Q: What is the target, and where does the binder sit?

A: It is a family 9 glycosyltransferase from Sphingomonadaceae. An 89-residue helical minibinder is modelled against a patch of its helices and loops. All structures and binding effects here are computed, not measured.

Q: Here is the target sequence: MSEPLEIIVSPFSNSLVRDWPGASYSALIQLLLESLPAEVLIRVIGTQSQAMRADEIVRSLDAARVFNDCGRYAWAVVEAALGRASCVIGNNSGIAHLAARLGIPTVCVFGGSHQRAEWRPIGPNVTIISRAIWCSPCHLDRLAQCHHDKACLREIGPAEVAKAVMAGMARERNMPKKHMAERI

And the starting binder, our running best for now: SEEEELIREAEEFAERFIRAMEEEGFDEEELRERFEEYMREHEERFEEREEELEGMSRGGRFMYYVMDTMLDLVREFRPSDEVVEAFLY

Take E52K/D68F/Y89E. Binder Glu52 touches target Ile122, Asp68 forms a salt bridge with target Arg101, and Tyr89 contacts target Asn14, Gly46, Thr47 and Ile95. In what direction, if any, would binding move?

A: Downward, by prediction. The variant has no reliable placement on the target, so contacts cannot tell us which swap is responsible.

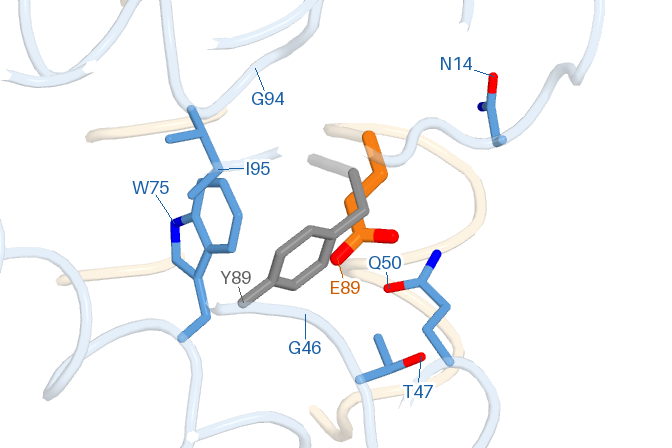
Y89E near target Asn14, Thr47 and Ile95, with the old side chain gray, the new one orange and target residues blue. Only one of the repeated predictions is pictured each time, with dashes for its possible hydrogen bonds; only those that persist from model to model count as bonds in the text.

Q: Binder Arg75, in helix 3, forms a salt bridge with target Glu79. Say what R75E does to the interaction.

A: Nothing notable; the predicted interaction holds. The glutamate puts a like charge near target Glu79, so the bridge probably contributes little. The swap is not kept.

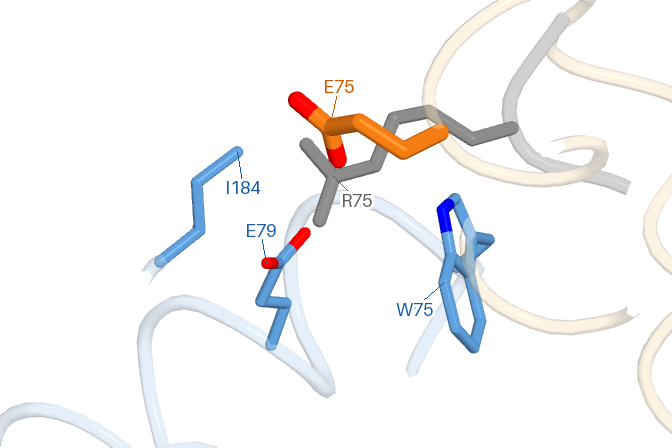
R75E beside target Trp75, Glu79 and Ile184.

Q: Binder Leu71, also in helix 3, rests against target Arg101. Is L71K a help, a hindrance or neither?

A: A predicted hindrance. The lysine lies against target Trp75, binder Arg45 comes near the like-charged target Arg101, and binder Tyr89 loses its backbone hydrogen bond to target Asn14. A positive charge likely suits this spot less than a nonpolar group.

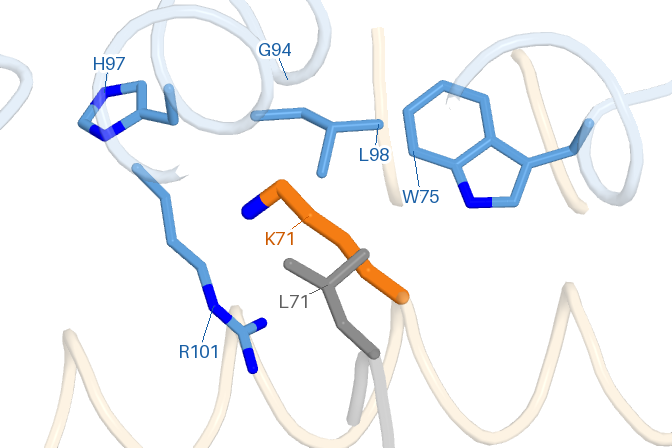
L71K among target Trp75, His97, Leu98 and Arg101.

Q: In helix 4, binder Leu88 leans on target Trp75 and shares a backbone hydrogen bond with target Gly94. Which way, if any, would L88S move binding?

A: Downward, in the model. Serine only grazes target Asn14 and Gly94, while binder Tyr89 shifts from target Gly46 and Thr47 toward Arg18, His97 and Trp119. Leucine's nonpolar bulk seems to hold the binder's tail in place.

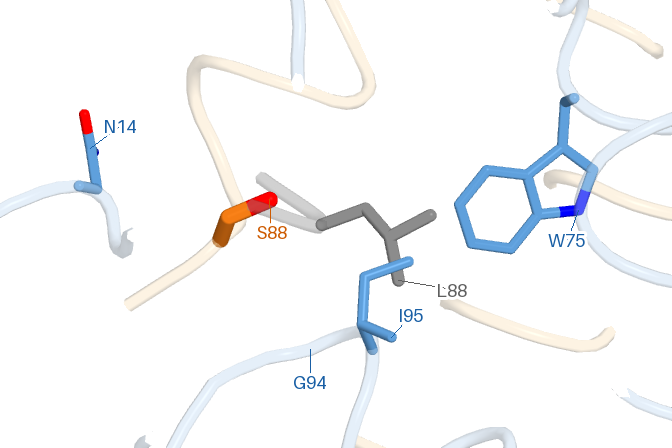
L88S with target Asn14, Trp75, Gly94 and Ile95.

Q: Binder Asp72, in helix 3, pairs with the opposite charge of target Arg101. What does D72R do to the interaction?

A: It is expected to hold, and the running best is unchanged. The new arginine loses the bridge and just brushes target Ile184. That bridge looks dispensable, perhaps because binder Asp68 also pairs with target Arg101.

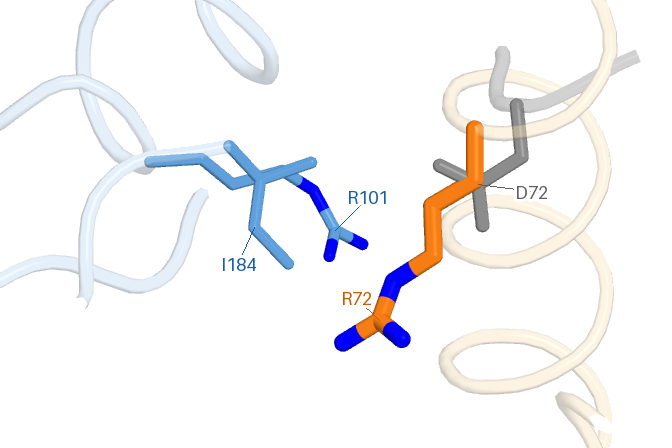
D72R near target Arg101 and Ile184.

Q: Binder Tyr64, in helix 3, sits against target Ile122. Your verdict on Y64A: help, hindrance or neither?

A: A large predicted help, and this becomes the running best. Alanine scarcely reaches target Ile122, but binder Glu9, Glu52 and Leu71 gain contacts with target Trp119, Gly123 and His97, respectively. Removing the bulky ring probably lets the surrounding surfaces settle together.

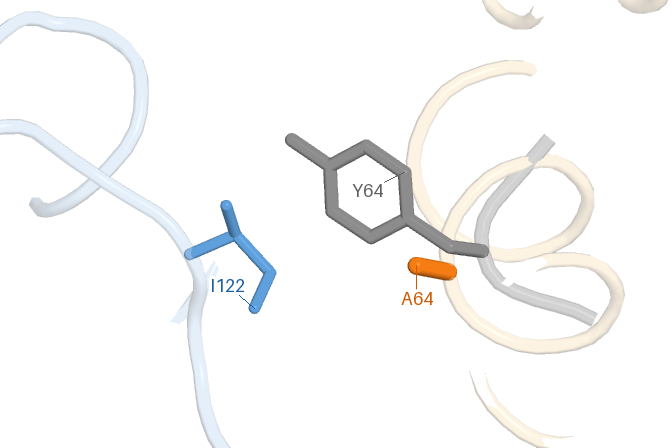
Y64A beside target Ile122.

Q: On that background, take E52W/S57K/L88Y. In a binder loop, Glu52 contacts target Arg120, Gly123 and Pro124, and Ser57 hydrogen-bonds to target Glu118. Binder Leu88 meets target Trp75, Gly94 and Ile95. Where would binding go?

A: Downward, as computed. Binder Trp52 and Tyr88 retain the old partners, but Lys57 touches target Glu118 without the hydrogen bonds, and binder Leu6 and Glu9 leave target Trp119. These losses may matter, though no single swap can be blamed.

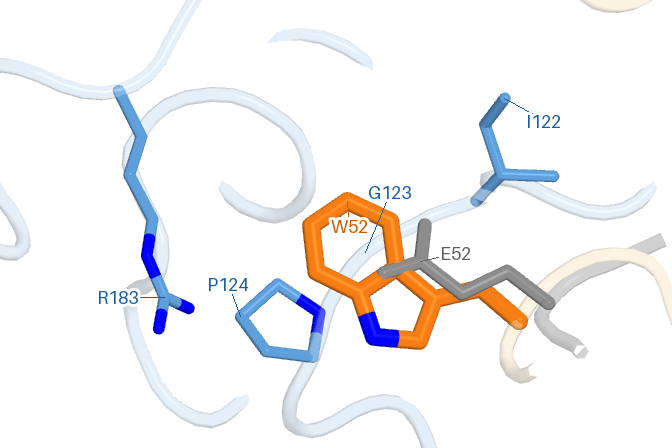
E52W near target Ile122, Gly123 and Pro124.

Q: Binder Val74, in helix 3, touches target Trp75. Say what V74W does to the interaction.

A: It loosens the modelled interaction. The new tryptophan finds no stable partner, and binder Ala86 and Tyr89 lose backbone hydrogen bonds to target Asn14. The ring is probably too large for valine's place.

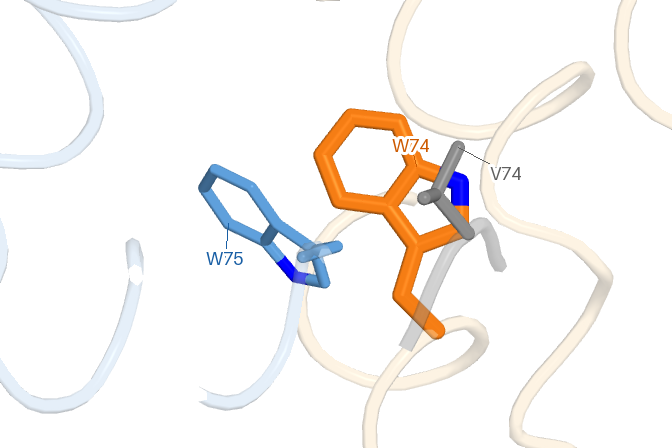
V74W beside target Trp75.

Q: The binder's terminal Tyr89 lies against target Gly46, Thr47, Trp75 and Ile95, with a backbone hydrogen bond to Asn14. Does Y89F help, hinder or neither?

A: It is predicted to hinder. The ring keeps most partners but exchanges target Trp75 for Ile45 and Val78. Tyrosine's hydroxyl may favor a better ring position, though no lost hydrogen bond explains the result.

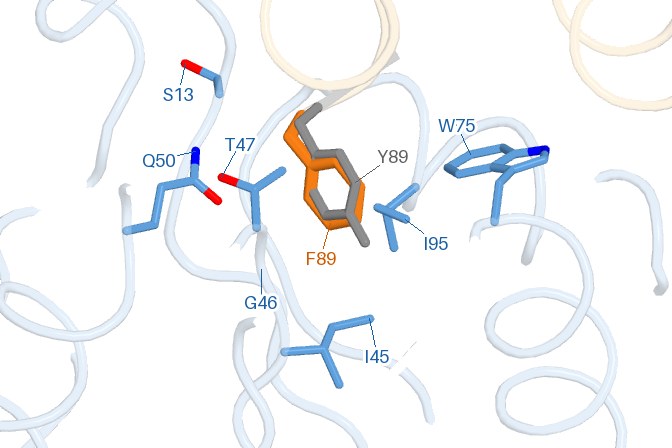
Y89F among target Ile45, Gly46, Thr47, Trp75 and Ile95.

Q: Binder Glu85, in helix 4, hydrogen-bonds to target Thr47 and Ser49. In what direction, if any, would E85R move binding?

A: Predicted binding goes down. Arginine still touches target Thr47, but the hydrogen bonds disappear, plausibly because its side chain cannot accept them from hydroxyl groups as glutamate can.

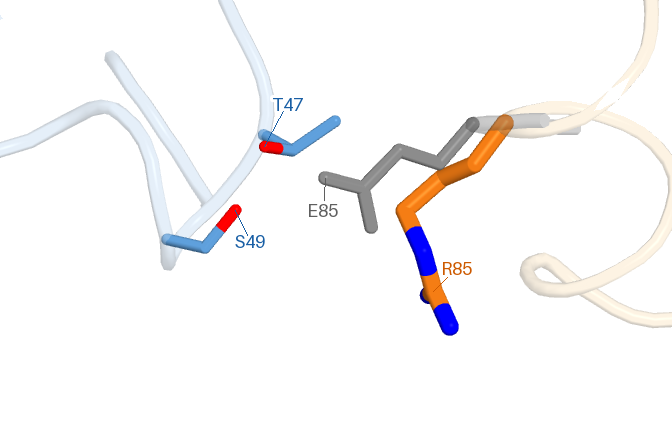
E85R with target Thr47 and Ser49.

Q: Binder Arg75 pairs with target Glu79, while Leu88 and Tyr89 sit around target Trp75 and Ile95. What does R75M/L88E/Y89F do to the interaction?

A: It loosens it greatly, by prediction. Binder Met75 touches target Trp75 and Glu79, Glu88 bonds through its backbone to target Asn14, and Phe89 moves to target Arg18, Asn92 and Trp119. A charge at position 88 may dislodge the tail, but that swap is not isolated, and Y89F is already unfavorable alone.

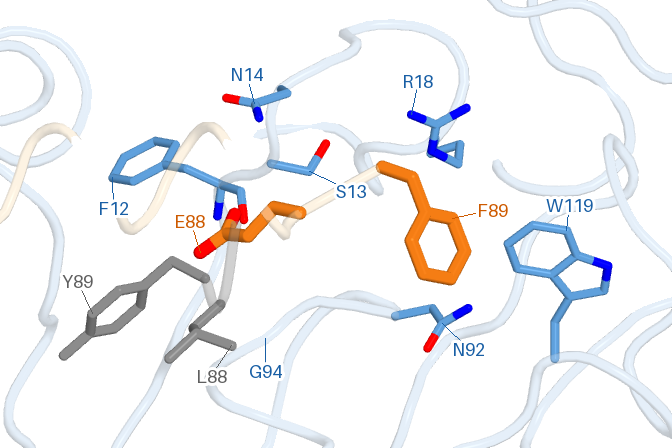
Y89F and L88E near target Asn14, Arg18, Asn92 and Trp119, with the old binder laid onto the new pose.

Q: Besides pairing with target Glu79, binder Arg75 lies near the like-charged target Arg101. Your verdict on R75W?

A: A hindrance, in the model. The new ring meets target Met180, Ala181 and Ile184, while binder Tyr89 leaves target Trp75 and binder Ala86 loses its bond to target Asn14. Since glutamate is tolerated here in the starting design, bulk is a likelier cause than the missing bridge.

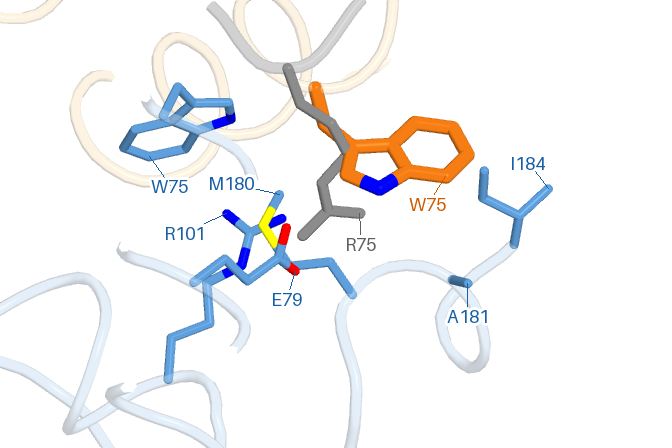
R75W near target Glu79, Met180, Ala181 and Ile184.

Q: Binder Val84, in helix 4, rests on target Trp75. Which way, if any, would V84L shift binding?

A: Downward, by prediction. Leucine touches target Ala74 as well, but binder Tyr89 gives up target Trp75 for Ile45 and the backbone of Tyr73. Even one extra carbon may crowd the tail out of position.

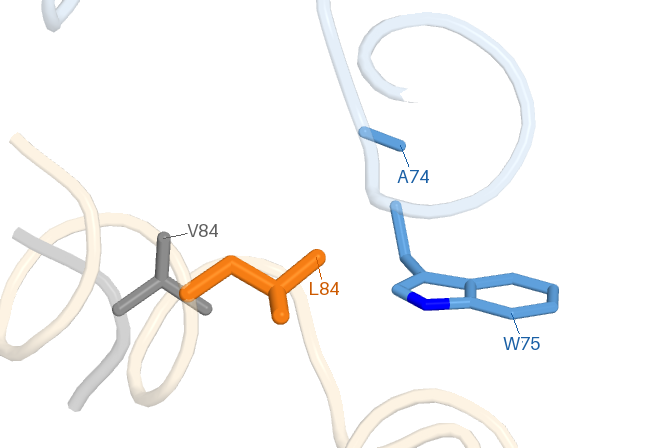
V84L beside target Ala74 and Trp75.

Q: Binder Glu52 contacts target Arg120, Gly123 and Pro124, Leu71 meets target His97, Leu98 and Arg101, and Leu88 leans on target Trp75. Say what E52Y/L71K/L88E does.

A: It sharply loosens the predicted interaction, leaving no trustworthy pose to inspect. Replacing two nonpolar interface residues with charges is a plausible cause, consistent with L71K alone, but the effects cannot be separated.

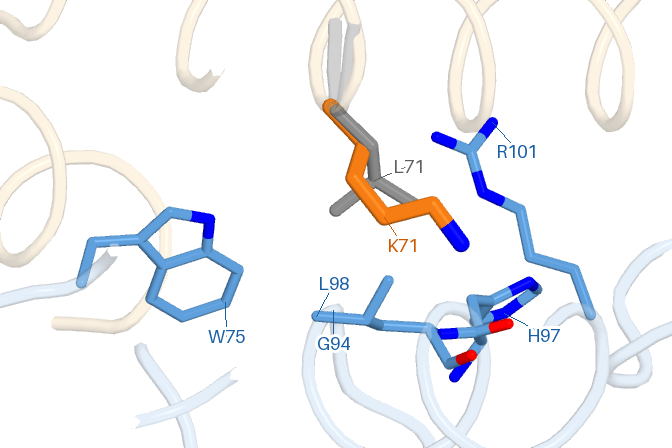
L71K near target His97, Leu98 and Arg101, with the variant laid onto the earlier design's pose.

Q: Binder loop residue Met56 touches target Glu118, Arg120 and Ile122. Is M56Y a help, a hindrance or neither?

A: A predicted help, and it joins Y64A in the running best. Tyrosine lies along target Arg120, Pro121 and Ile122 and hydrogen-bonds to the backbone of Pro121. The loop's backbone bonds rearrange too, with binder Gly55 gaining and Glu52, Glu54 and Ser57 losing. A flat ring with a polar tip appears to suit this stretch of target loop.

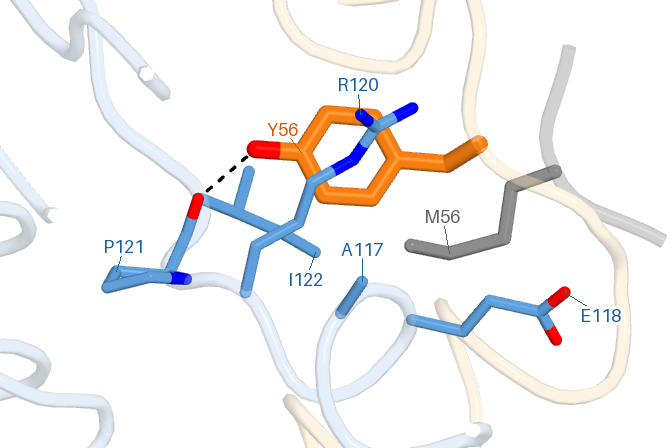
M56Y along target Glu118, Arg120, Pro121 and Ile122.

Q: Binder Glu2, in helix 1, now sits near the like-charged target Glu118. Binder Glu52 only skims target Ile122, and Asp81, in binder helix 4, has no steady partner. Where would E2R/E52L/D81Q move binding?

A: Upward, as computed, so all three enter the running best. Binder Arg2 forms a salt bridge with target Glu118, Leu52 rests on target Pro124, and Gln81 hydrogen-bonds to the backbone of target Trp75. Turning repulsion into attraction could help, as could either other contact; none can be credited alone.

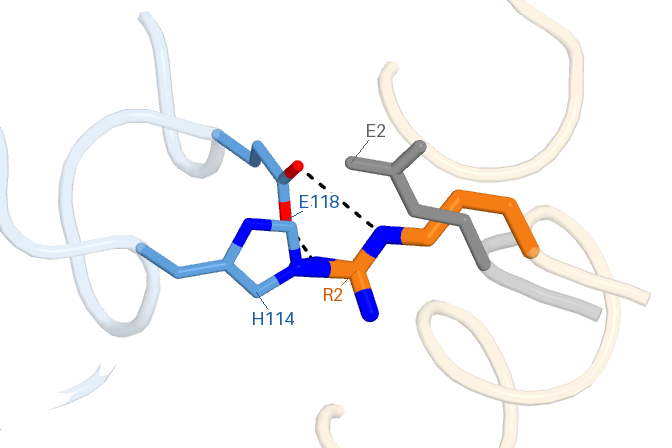
E2R near target His114 and Glu118.

Q: Binder Leu6, in helix 1, touches target Glu118. What does L6I do to the interaction?

A: Nothing notable is predicted, and leucine stays. Isoleucine keeps that contact, although binder Phe13 and Met67 lose target Trp119, and binder Met63 loses target Glu118. The similar side chain seems an adequate substitute.

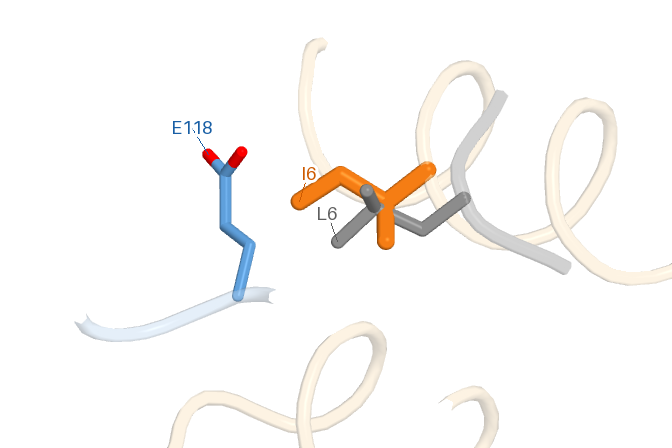
L6I beside target Glu118.

Q: Binder Leu88 nestles against target Trp75 and Gly94, with backbone hydrogen bonds to target Gly94 and Ile95. Your verdict on L88M?

A: Neither help nor hindrance in the model, so it is not kept. Methionine preserves those contacts, probably because it is flexible, nonpolar and close to leucine in size.

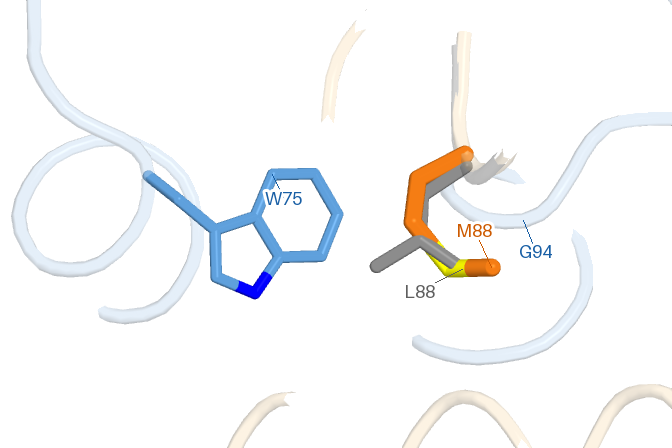
L88M with target Trp75 and Gly94.

Q: Which design is best overall?

A: The one carrying E2R/E52L/M56Y/Y64A/D81Q, predicted to bind far better than the start, with a confidently modelled interface.

Its sequence is: SREEELIREAEEFAERFIRAMEEEGFDEEELRERFEEYMREHEERFEEREELLEGYSRGGRFMAYVMDTMLDLVREFRPSQEVVEAFLY

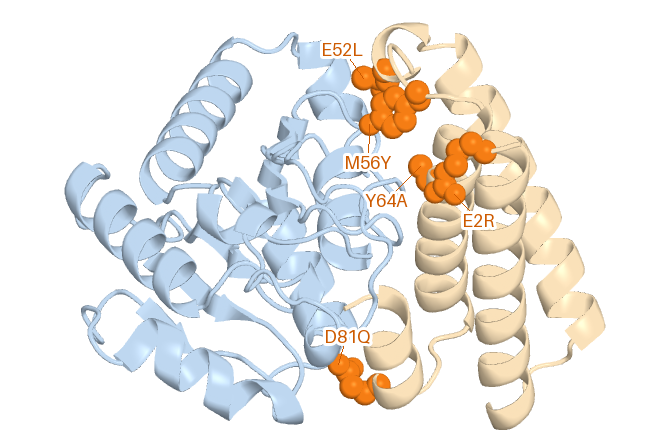
The final complex, with the target pale blue, the binder pale orange and side chains that differ from the start as orange spheres.

Q: So what does this target want from a binder?

A: The predictions favor a closely fitted nonpolar surface around target Trp75, Gly94 and Ile95, supplied by binder Leu71, Val74, Val84, Tyr89 and leucine or methionine at 88. Nearby, glutamate is preferred to arginine at binder position 85.

Along the target loop from Glu118 to Pro124, they favor a small side chain at binder position 64 and tyrosine at 56. Binder Arg2, Leu52 and Gln81 are favored as a set. The starting salt bridges from binder positions 72 and 75 each appear dispensable.

They argue against lysine at binder position 71, serine and probably a charge at 88, larger side chains at 74 or 84, tryptophan at 75, and removing the hydroxyl of Tyr89.